# Editing a minibinder against a bacterial YbhB/YbcL protein

The starting design was a helical minibinder of 68 residues, set against a loop-rich patch of a bacterial YbhB/YbcL family Raf kinase inhibitor-like protein.

Target sequence: MNISSPAFRDNGSIPAKYTCDGANTNPPLAFAGVPQNAKSLALVVDDPDAPGGTFDHWIVWNISPSATNIAEGQPPQGVGGRNGFGKSGYGGPCPPSGEHRYQFRVYALDATLNLPASSSKADLEKAMNGHISAQAQMVGRYRRGS

Starting design: RRKHLERLKRADPELFEELFRLVKELIKEGKSKEQIVYVMFAFILMNFKPEMSEEELEELYDEFKEAV

This is the structural model for those sequences.
Amino acid sequence: MNISSPAFRDNGSIPAKYTCDGANTNPPLAFAGVPQNAKSLALVVDDPDAPGGTFDHWIVWNISPSATNIAEGQPPQGVGGRNGFGKSGYGGPCPPSGEHRYQFRVYALDATLNLPASSSKADLEKAMNGHISAQAQMVGRYRRGS
Amino acid sequence: RRKHLERLKRADPELFEELFRLVKELIKEGKSKEQIVYVMFAFILMNFKPEMSEEELEELYDEFKEAV
């Protein structure tokens, strides 16, 4: 299983369009090698370098296992979780200083999840436990100009 | 004195209520000052512009702590 983006390379720079310095819309993503037994996908984007601990940017589950991509600026069909801004949906990179890593993780699950909308990343991780058939990660990096 | 809260509320009352609710929840959950300040920084930059300085964010944090 693999996750990639046509907009940036693994460990490459995230274009400003997808950040607080631009339009703040989700980047395009592509998924490959999803297991045949997958019943759903989950997507988690977070920043481990954020002040005071990991900050959650995007949380979605119950994505169709047949999804091959997410188009730029087009949230996937699925259930949105609560990000670190207290909202559902994508919140782009906005590091207050330095370069931060943004971990784009996709999970293939052998079930759909019965989790209420706006559940936290911790709730999602608990619900996924025992159901993960495959996972993949890519890292984007972003630095504001100060 | 609550100059930053009043300014933000005057600028956009709906967005201000959203921020207030978010910060109150983070305080209730026991999040650190660093985490709360980062959330305020990002929220303000994305929604209110212009960006607030580190010093102004520290003052805003103190105003929230007193108000909640």
């Amino acid at each position: 299983m693999n996750i990639s983006s046509p907009a940036f390379r693994d460990n490459g720079s995230i274009p400003a369009k997808y950040t607080c310095d631009g339009a703040n819309t989700n980047p395009p993503l592509a998924f490959a090698g999803v297991p045949q037994n997958a019943k759903s996908l989950a997507l988690v984007v977070d920043d481990p370098d954020a002040p005071g601990g990991t900050f959650d940017h995007w949380i979605v589950w119950n994505i169709s296992p047949s999804a091959t991509n997410i188009a730029e600026g087009q949230p996937p069909q699925g259930v949105g979780g609560r990000n670190g801004f207290g909202k559902s949906g994508y919140g782009g990179p906005c590091p207050p200083s330095g370069e931060h890593r943004y971990q784009f993780r996709v999970y293939a699950l052998d079930a759909t999840l019965n989790l209420p909308a706006s559940s936290s990343k911790a709730d999602l991780e608990k619900a996924m436990n025992g159901h993960i058939s495959a996972q993949a990660q890519m890292v984007g990096r972003y630095r504001r100009g100060s | 004195r609550r100059k930053h809260l009043e300014r933000l509320k005057r600028a956009d009352p709906e967005l201000f209520e959203e921020l207030f609710r978010l910060v109150k929840e983070l305080i209730k959950e026991g999040k650190s000052k660093e985490q709360i300040v980062y959330v305020m920084f990002a929220f303000i930059l994305m929604n209110f512009k212009p960006e607030m300085s580190e010093e102004e964010l520290e003052e805003l944090y103190d105003e929230f702590k007193e108000a909640v």

The binder's third helix made most of the interface. Its Tyr38 lay among the target's Ala50, Pro51, Phe55 and Pro96, while later turns covered target Phe85, Cys20 and Cys94. From the second helix, Leu22 also reached target Phe85. Binder Glu18 and Glu51 formed salt bridges with target Lys87 and Arg144, respectively.

All structures and effects on binding here were computed predictions, not measurements. Each design was made by editing the baseline, the best binder up to that point.

## Pro50 to Val

For Pro50 to Val, predicted binding to the target was higher. Neither residue made a lasting target contact from this binder loop, and binder Tyr38 lost its packing against target Ala50, so the contacts did not explain the gain. Val50 was carried forward.

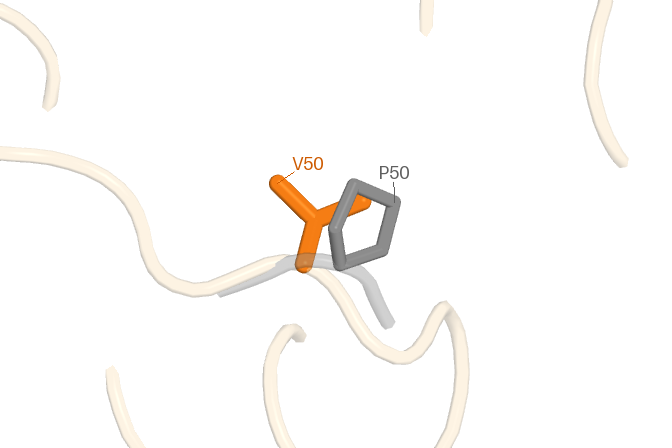
Pro50 to Val, with the old side chain gray and the new one orange; target residues, otherwise blue, are too distant to appear. In every panel, a dashed line is a polar contact in that particular model; the description keeps to bonds found in a majority of the models.

## Glu29 to Lys and Phe41 to Leu

The computed outcome of Glu29 to Lys with Phe41 to Leu was a large loss of binding. In the baseline, Glu29 on the second helix paired with target Arg82, and Phe41 on the third rested against target Cys94 and Pro96. The edited binder could not be placed reliably. Charge repulsion or lost ring packing may have contributed, but neither edit was tested alone. Both were dropped.

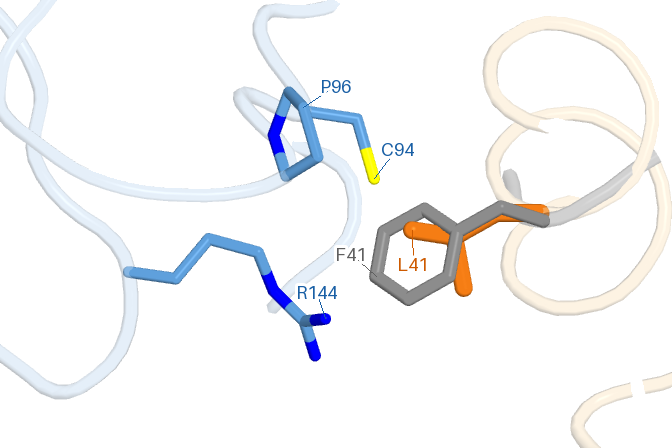
Phe41 to Leu, with target Cys94, Pro96 and Arg144.

## Glu29 to Asn

Predicted affinity following Glu29 to Asn turned out essentially unchanged. The neutral amide gave up the salt bridge to target Arg82, and binder Tyr38 lost a contact with target Cys94. That bridge apparently contributed little. The baseline stood.

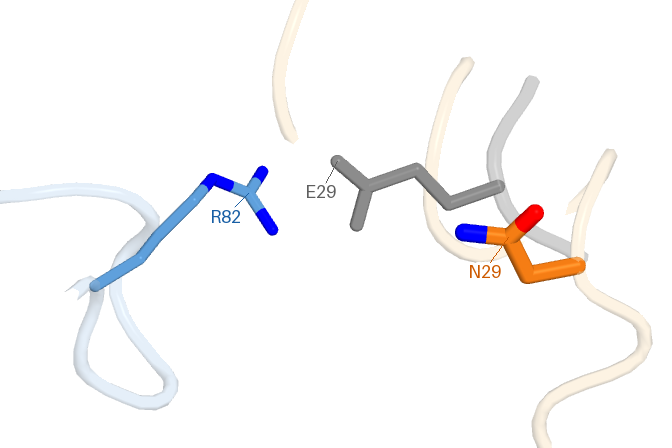
Glu29 to Asn, with target Arg82.

## Phe43 to Trp and Met46 to Ile

With Phe43 to Trp and Met46 to Ile, affinity was expected to increase greatly. On the third helix, Phe43 had lacked a stable target partner, whereas the larger tryptophan reached target Phe85. Ile46 kept methionine's contact with target Cys20 but not Asn24, and binder Tyr38 and Phe41 came away from target Cys94.

The added aromatic packing may have helped, as may isoleucine's more rigid shape, but their effects could not be separated. Both edits entered the baseline.

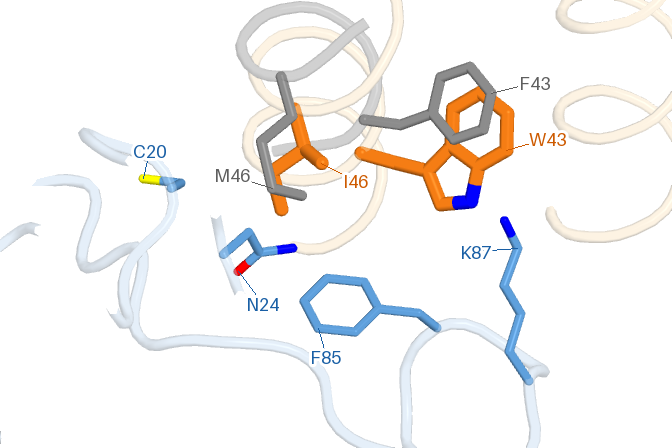
Phe43 to Trp and Met46 to Ile, with target Cys20, Asn24, Phe85 and Lys87.

## Leu22 to Met

With Leu22 to Met, the binder was predicted to underperform the baseline by a wide margin. Both side chains leaned on target Phe85 from the second helix, so the contacts offered no clear explanation. Branched leucine may have fitted the ring better than flexible methionine. Leu22 stayed.

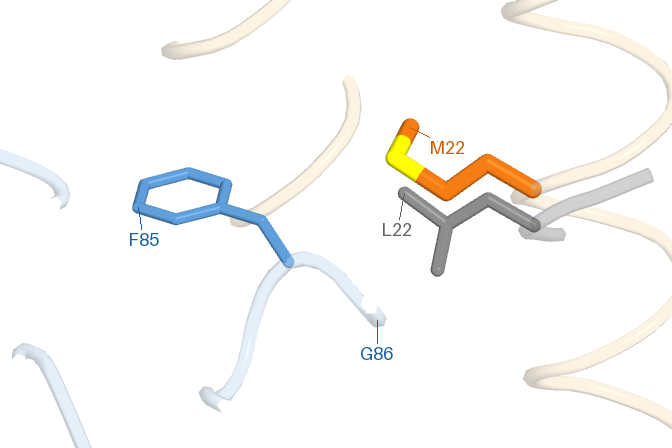
Leu22 to Met, with target Phe85 and Gly86.

## Glu34 to Tyr and Val39 to Met

For Glu34 to Tyr with Val39 to Met, modelled binding was much lower. Early in the third helix, Glu34 had lain against target Pro51 and Gly52, while tyrosine only grazed Pro51. Met39 still met target Phe55, as valine had.

Elsewhere, binder Leu22 reached target Gly86, and binder Tyr38 gained hydrogen bonds to target Asp47 and His100. The bulkier pair perhaps shifted the helix into a poorer fit despite these additions. Neither edit was kept.

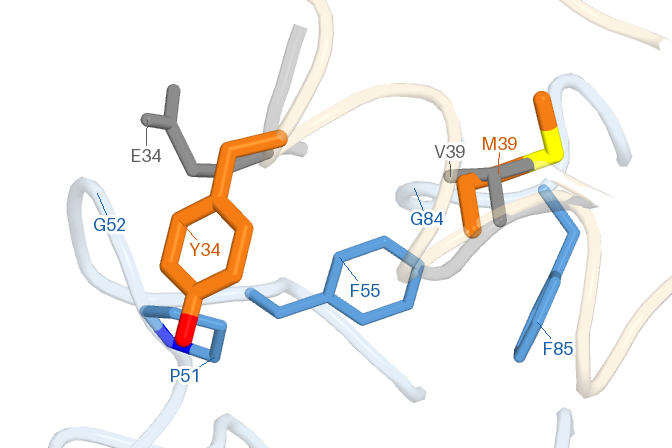
Glu34 to Tyr and Val39 to Met, with target Pro51, Gly52, Phe55, Gly84 and Phe85.

## Val39 to Ser

The predicted outcome of Val39 to Ser was a large loss of binding. Valine had sat against target Phe55, but serine only brushed that ring and target Gly84. A small polar side chain probably left this hydrophobic surface poorly covered. The baseline kept Val39.

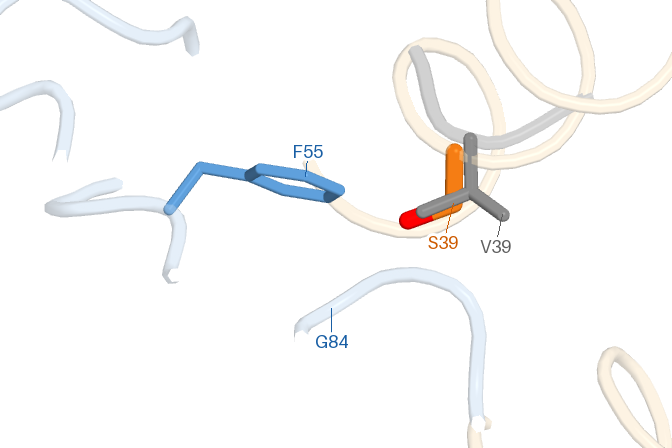
Val39 to Ser, with target Phe55 and Gly84.

## Glu29 to Ser and Phe41 to Gln

Computed affinity following Glu29 to Ser and Phe41 to Gln turned out about the same. Ser29 lost what had become a marginal contact with target Arg82. Gln41 preserved the packing against target Pro96 and hydrogen-bonded to the backbone of target Cys94, while binder Tyr38 gained a hydrogen bond to target Asp47. These bonds may only have repaid the cost of taking polar groups out of water. The baseline was retained.

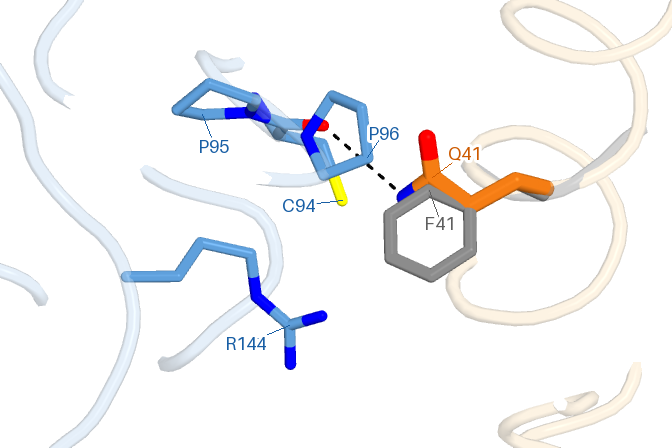
Phe41 to Gln, with target Cys94, Pro95, Pro96 and Arg144.

## Leu26 to Tyr

With Leu26 to Tyr, affinity for the target was expected to increase. Leucine had made no consistent target contact from the second helix, whereas tyrosine formed a hydrogen bond to the backbone of target Gly84. Its long, rigid side chain seemed well suited to carrying a hydroxyl across to that loop. Tyr26 joined the baseline.

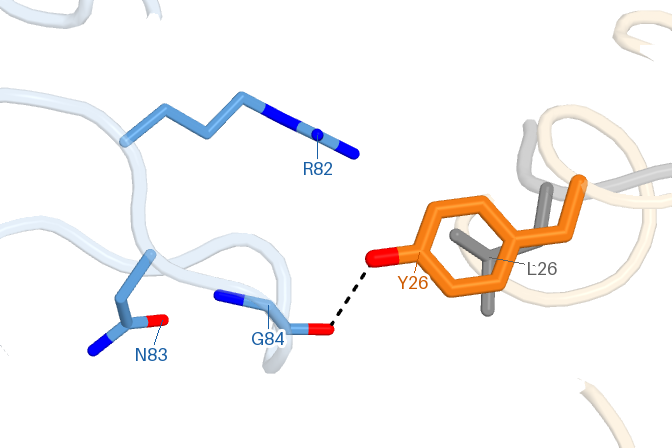
Leu26 to Tyr, with target Arg82, Asn83 and Gly84.

## Glu34 to Gln

With Glu34 to Gln, the binder was predicted to perform like the baseline. The similarly shaped glutamine still rested on target Pro51, suggesting that the negative charge was dispensable. Binder Tyr38 and Phe41 picked up contacts with target His100 and Arg144, respectively. The edit was not kept.

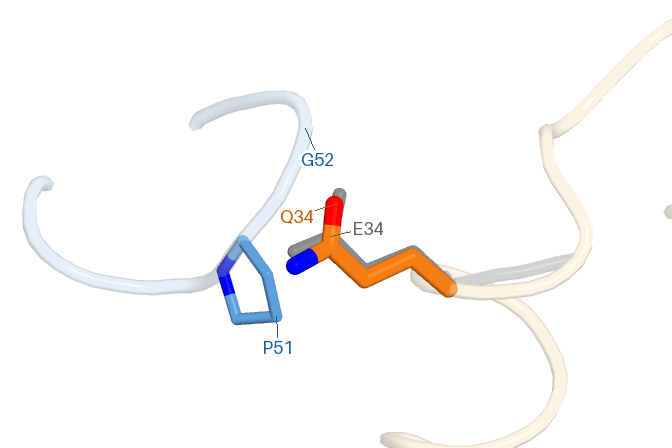
Glu34 to Gln, with target Pro51 and Gly52.

## Glu25 to Lys

For Glu25 to Lys, predicted binding held steady. This second-helix edit replaced a salt bridge to target Arg82 with a positive charge near that same arginine. The contacts alone would have suggested a penalty, but water and side-chain flexibility may have softened the repulsion. Glu25 remained.

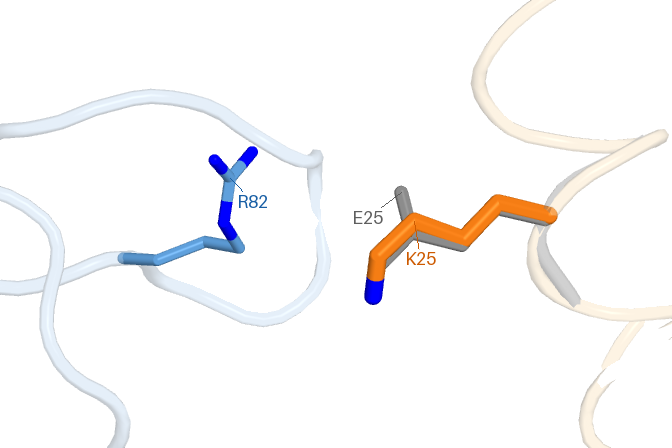
Glu25 to Lys, with target Arg82.

## Gln35 to Leu

The modelled outcome of Gln35 to Leu was no real change in binding. From the third helix, glutamine had touched target Gly52 and hydrogen-bonded to its backbone. Leucine lost that bond and only skimmed target Pro51 and Phe55. New packing of binder Tyr38 against target His100, and binder Phe41 against target Arg144, may have compensated, or the bond may have mattered little. The baseline stood.

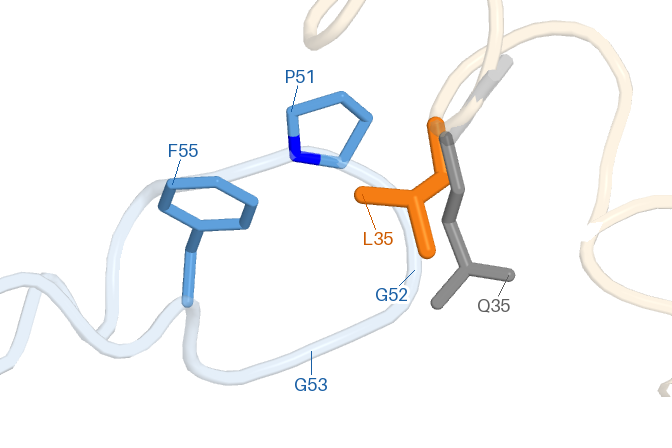
Gln35 to Leu, with target Pro51, Gly52, Gly53 and Phe55.

## Tyr26 to Phe

Predicted affinity following Tyr26 to Phe turned out lower. Removing the hydroxyl erased the hydrogen bond to the backbone of target Gly84, leaving only a glancing contact, although binder Phe41 regained target Cys94. This supported the idea that tyrosine's advantage depended on its hydroxyl. Tyr26 was retained.

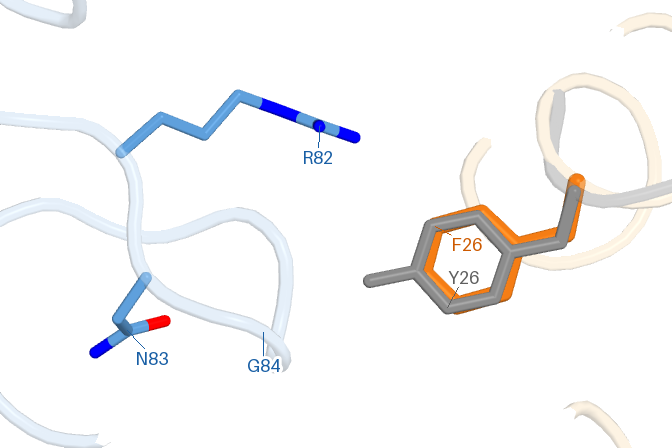
Tyr26 to Phe, with target Arg82, Asn83 and Gly84.

## Gln35 to Met

With Gln35 to Met, affinity was expected to stay put. Methionine traded the hydrogen bond to target Gly52 for broader packing across target Gly52, Gly53 and Phe55. As with leucine, the bond appeared replaceable, and the edit was not carried forward.

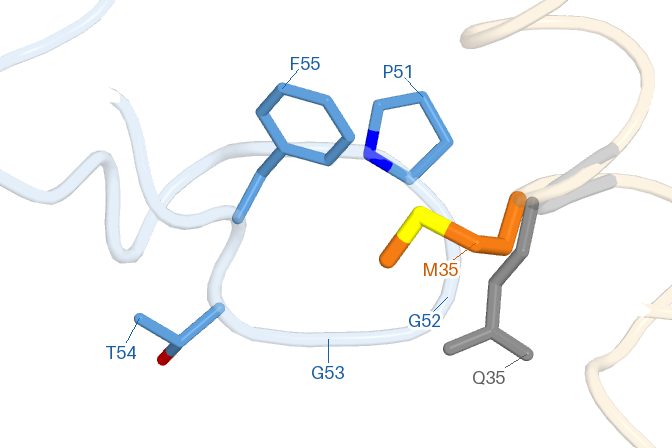
Gln35 to Met, with the target stretch from Pro51 to Phe55.

## Tyr38 to Val and Val39 to Phe

With Tyr38 to Val and Val39 to Phe, the binder was predicted to underperform the baseline. Tyr38 had spanned target Ala50, Pro51, Phe55 and Pro96, of which valine reached only Pro51. Val39 had touched target Phe55 and Phe85, but phenylalanine kept only the latter.

Binder Glu18 and Trp43 also lost target Lys87, and binder Leu22 lost target Phe85. In exchange, binder Tyr26 hydrogen-bonded to the backbone of target Gly86, and binder Phe41 met target Arg144. Moving the large ring along the helix probably unsettled the wider fit, though neither edit could be blamed alone. Both were dropped.

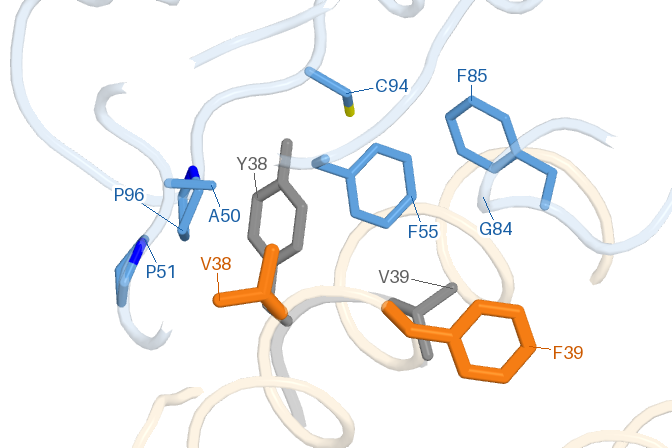
Tyr38 to Val and Val39 to Phe, with target residues including Ala50, Pro51, Phe55, Phe85 and Pro96.

## Glu34 to Ala and Phe41 to Tyr

For Glu34 to Ala with Phe41 to Tyr, computed binding was steady. The short alanine kept little of glutamate's contact with target Pro51. Tyr41 stayed on target Pro96 and added a hydrogen bond to target Arg144, while binder Tyr38 reached target His100. The effects may have been small or may have cancelled, and the baseline was unchanged.

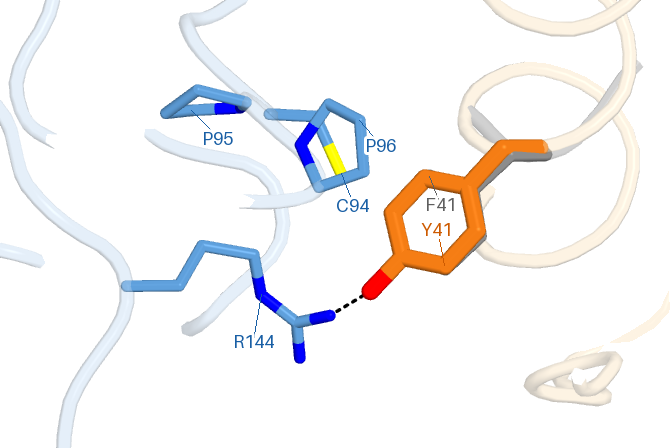
Phe41 to Tyr, with target Cys94, Pro95, Pro96 and Arg144.

## Glu34 to Asp

The predicted outcome of Glu34 to Asp was no real change in binding. Aspartate, one carbon shorter with the same charge, still lay against target Pro51, so exact length seemed unimportant here. Glu34 stayed.

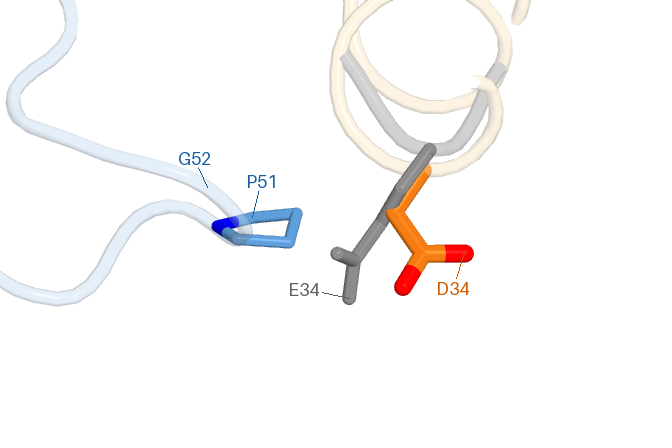
Glu34 to Asp, with target Pro51 and Gly52.

## Ala42 to Phe

Modelled affinity following Ala42 to Phe turned out far lower. Alanine's methyl group had nestled against target Phe85 and Cys94 from the third helix. Phenylalanine additionally reached target Cys20 and Gly91, and binder Tyr26 gained packing against target Gly84.

However, binder Tyr38 lost target Ala50, binder Ile46 lost target Phe85, and binder Asn47 lost its hydrogen bond to target Lys87. The ring probably acted as a wedge where the helix needed to lie close. Ala42 was kept.

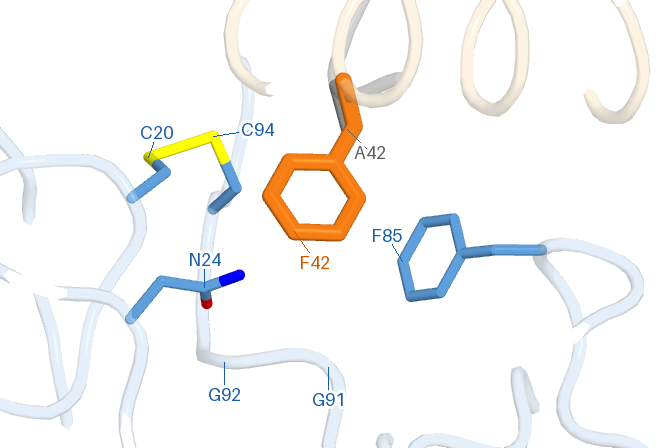
Ala42 to Phe, with target residues including Cys20, Phe85, Gly91 and Cys94.

## The final design

The best design combined Pro50 to Val, Phe43 to Trp, Met46 to Ile and Leu26 to Tyr. Its predicted binding was far better than the starting design's, and its interface was modelled with confidence.

Final sequence: RRKHLERLKRADPELFEELFRLVKEYIKEGKSKEQIVYVMFAWILINFKVEMSEEELEELYDEFKEAV

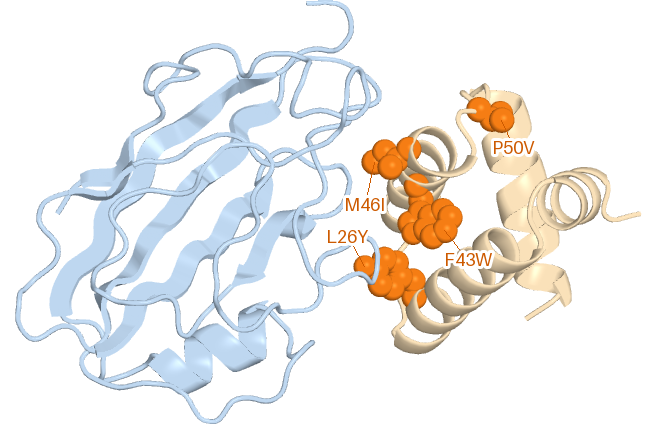
The whole final complex, with the target pale blue, the binder pale orange and the side chains that differ from the start as orange spheres.

## What this target wants from a binder

The predictions favored a closely fitted hydrophobic face over target Phe55 and Phe85. On the binder, that meant leucine at 22, compact nonpolar valine at 39 and small alanine at 42. Trp43 and Ile46 were favored as a pair. Tyr38 made broad contact around the target's prolines, though its role was never isolated. Beside this core, Tyr26 supplied a useful hydroxyl for the backbone of target Gly84, and Val50 helped without an evident contact.

Binder positions 25, 29, 34, 35 and 41 each tolerated some substitutions, and gaining or losing polar contacts there often made little predicted difference. Binder Glu18, Leu45, Asn47 and Glu51 also met the target but were never edited.

The predictions argued against methionine at 22, phenylalanine at 26, serine at 39 and a bulky ring at 42, as well as the pairs Lys29 with Leu41, Tyr34 with Met39, and Val38 with Phe39. Overall, they favored preserving the snug core and reaching the target's Gly84 and Phe85 from binder positions that had room to spare.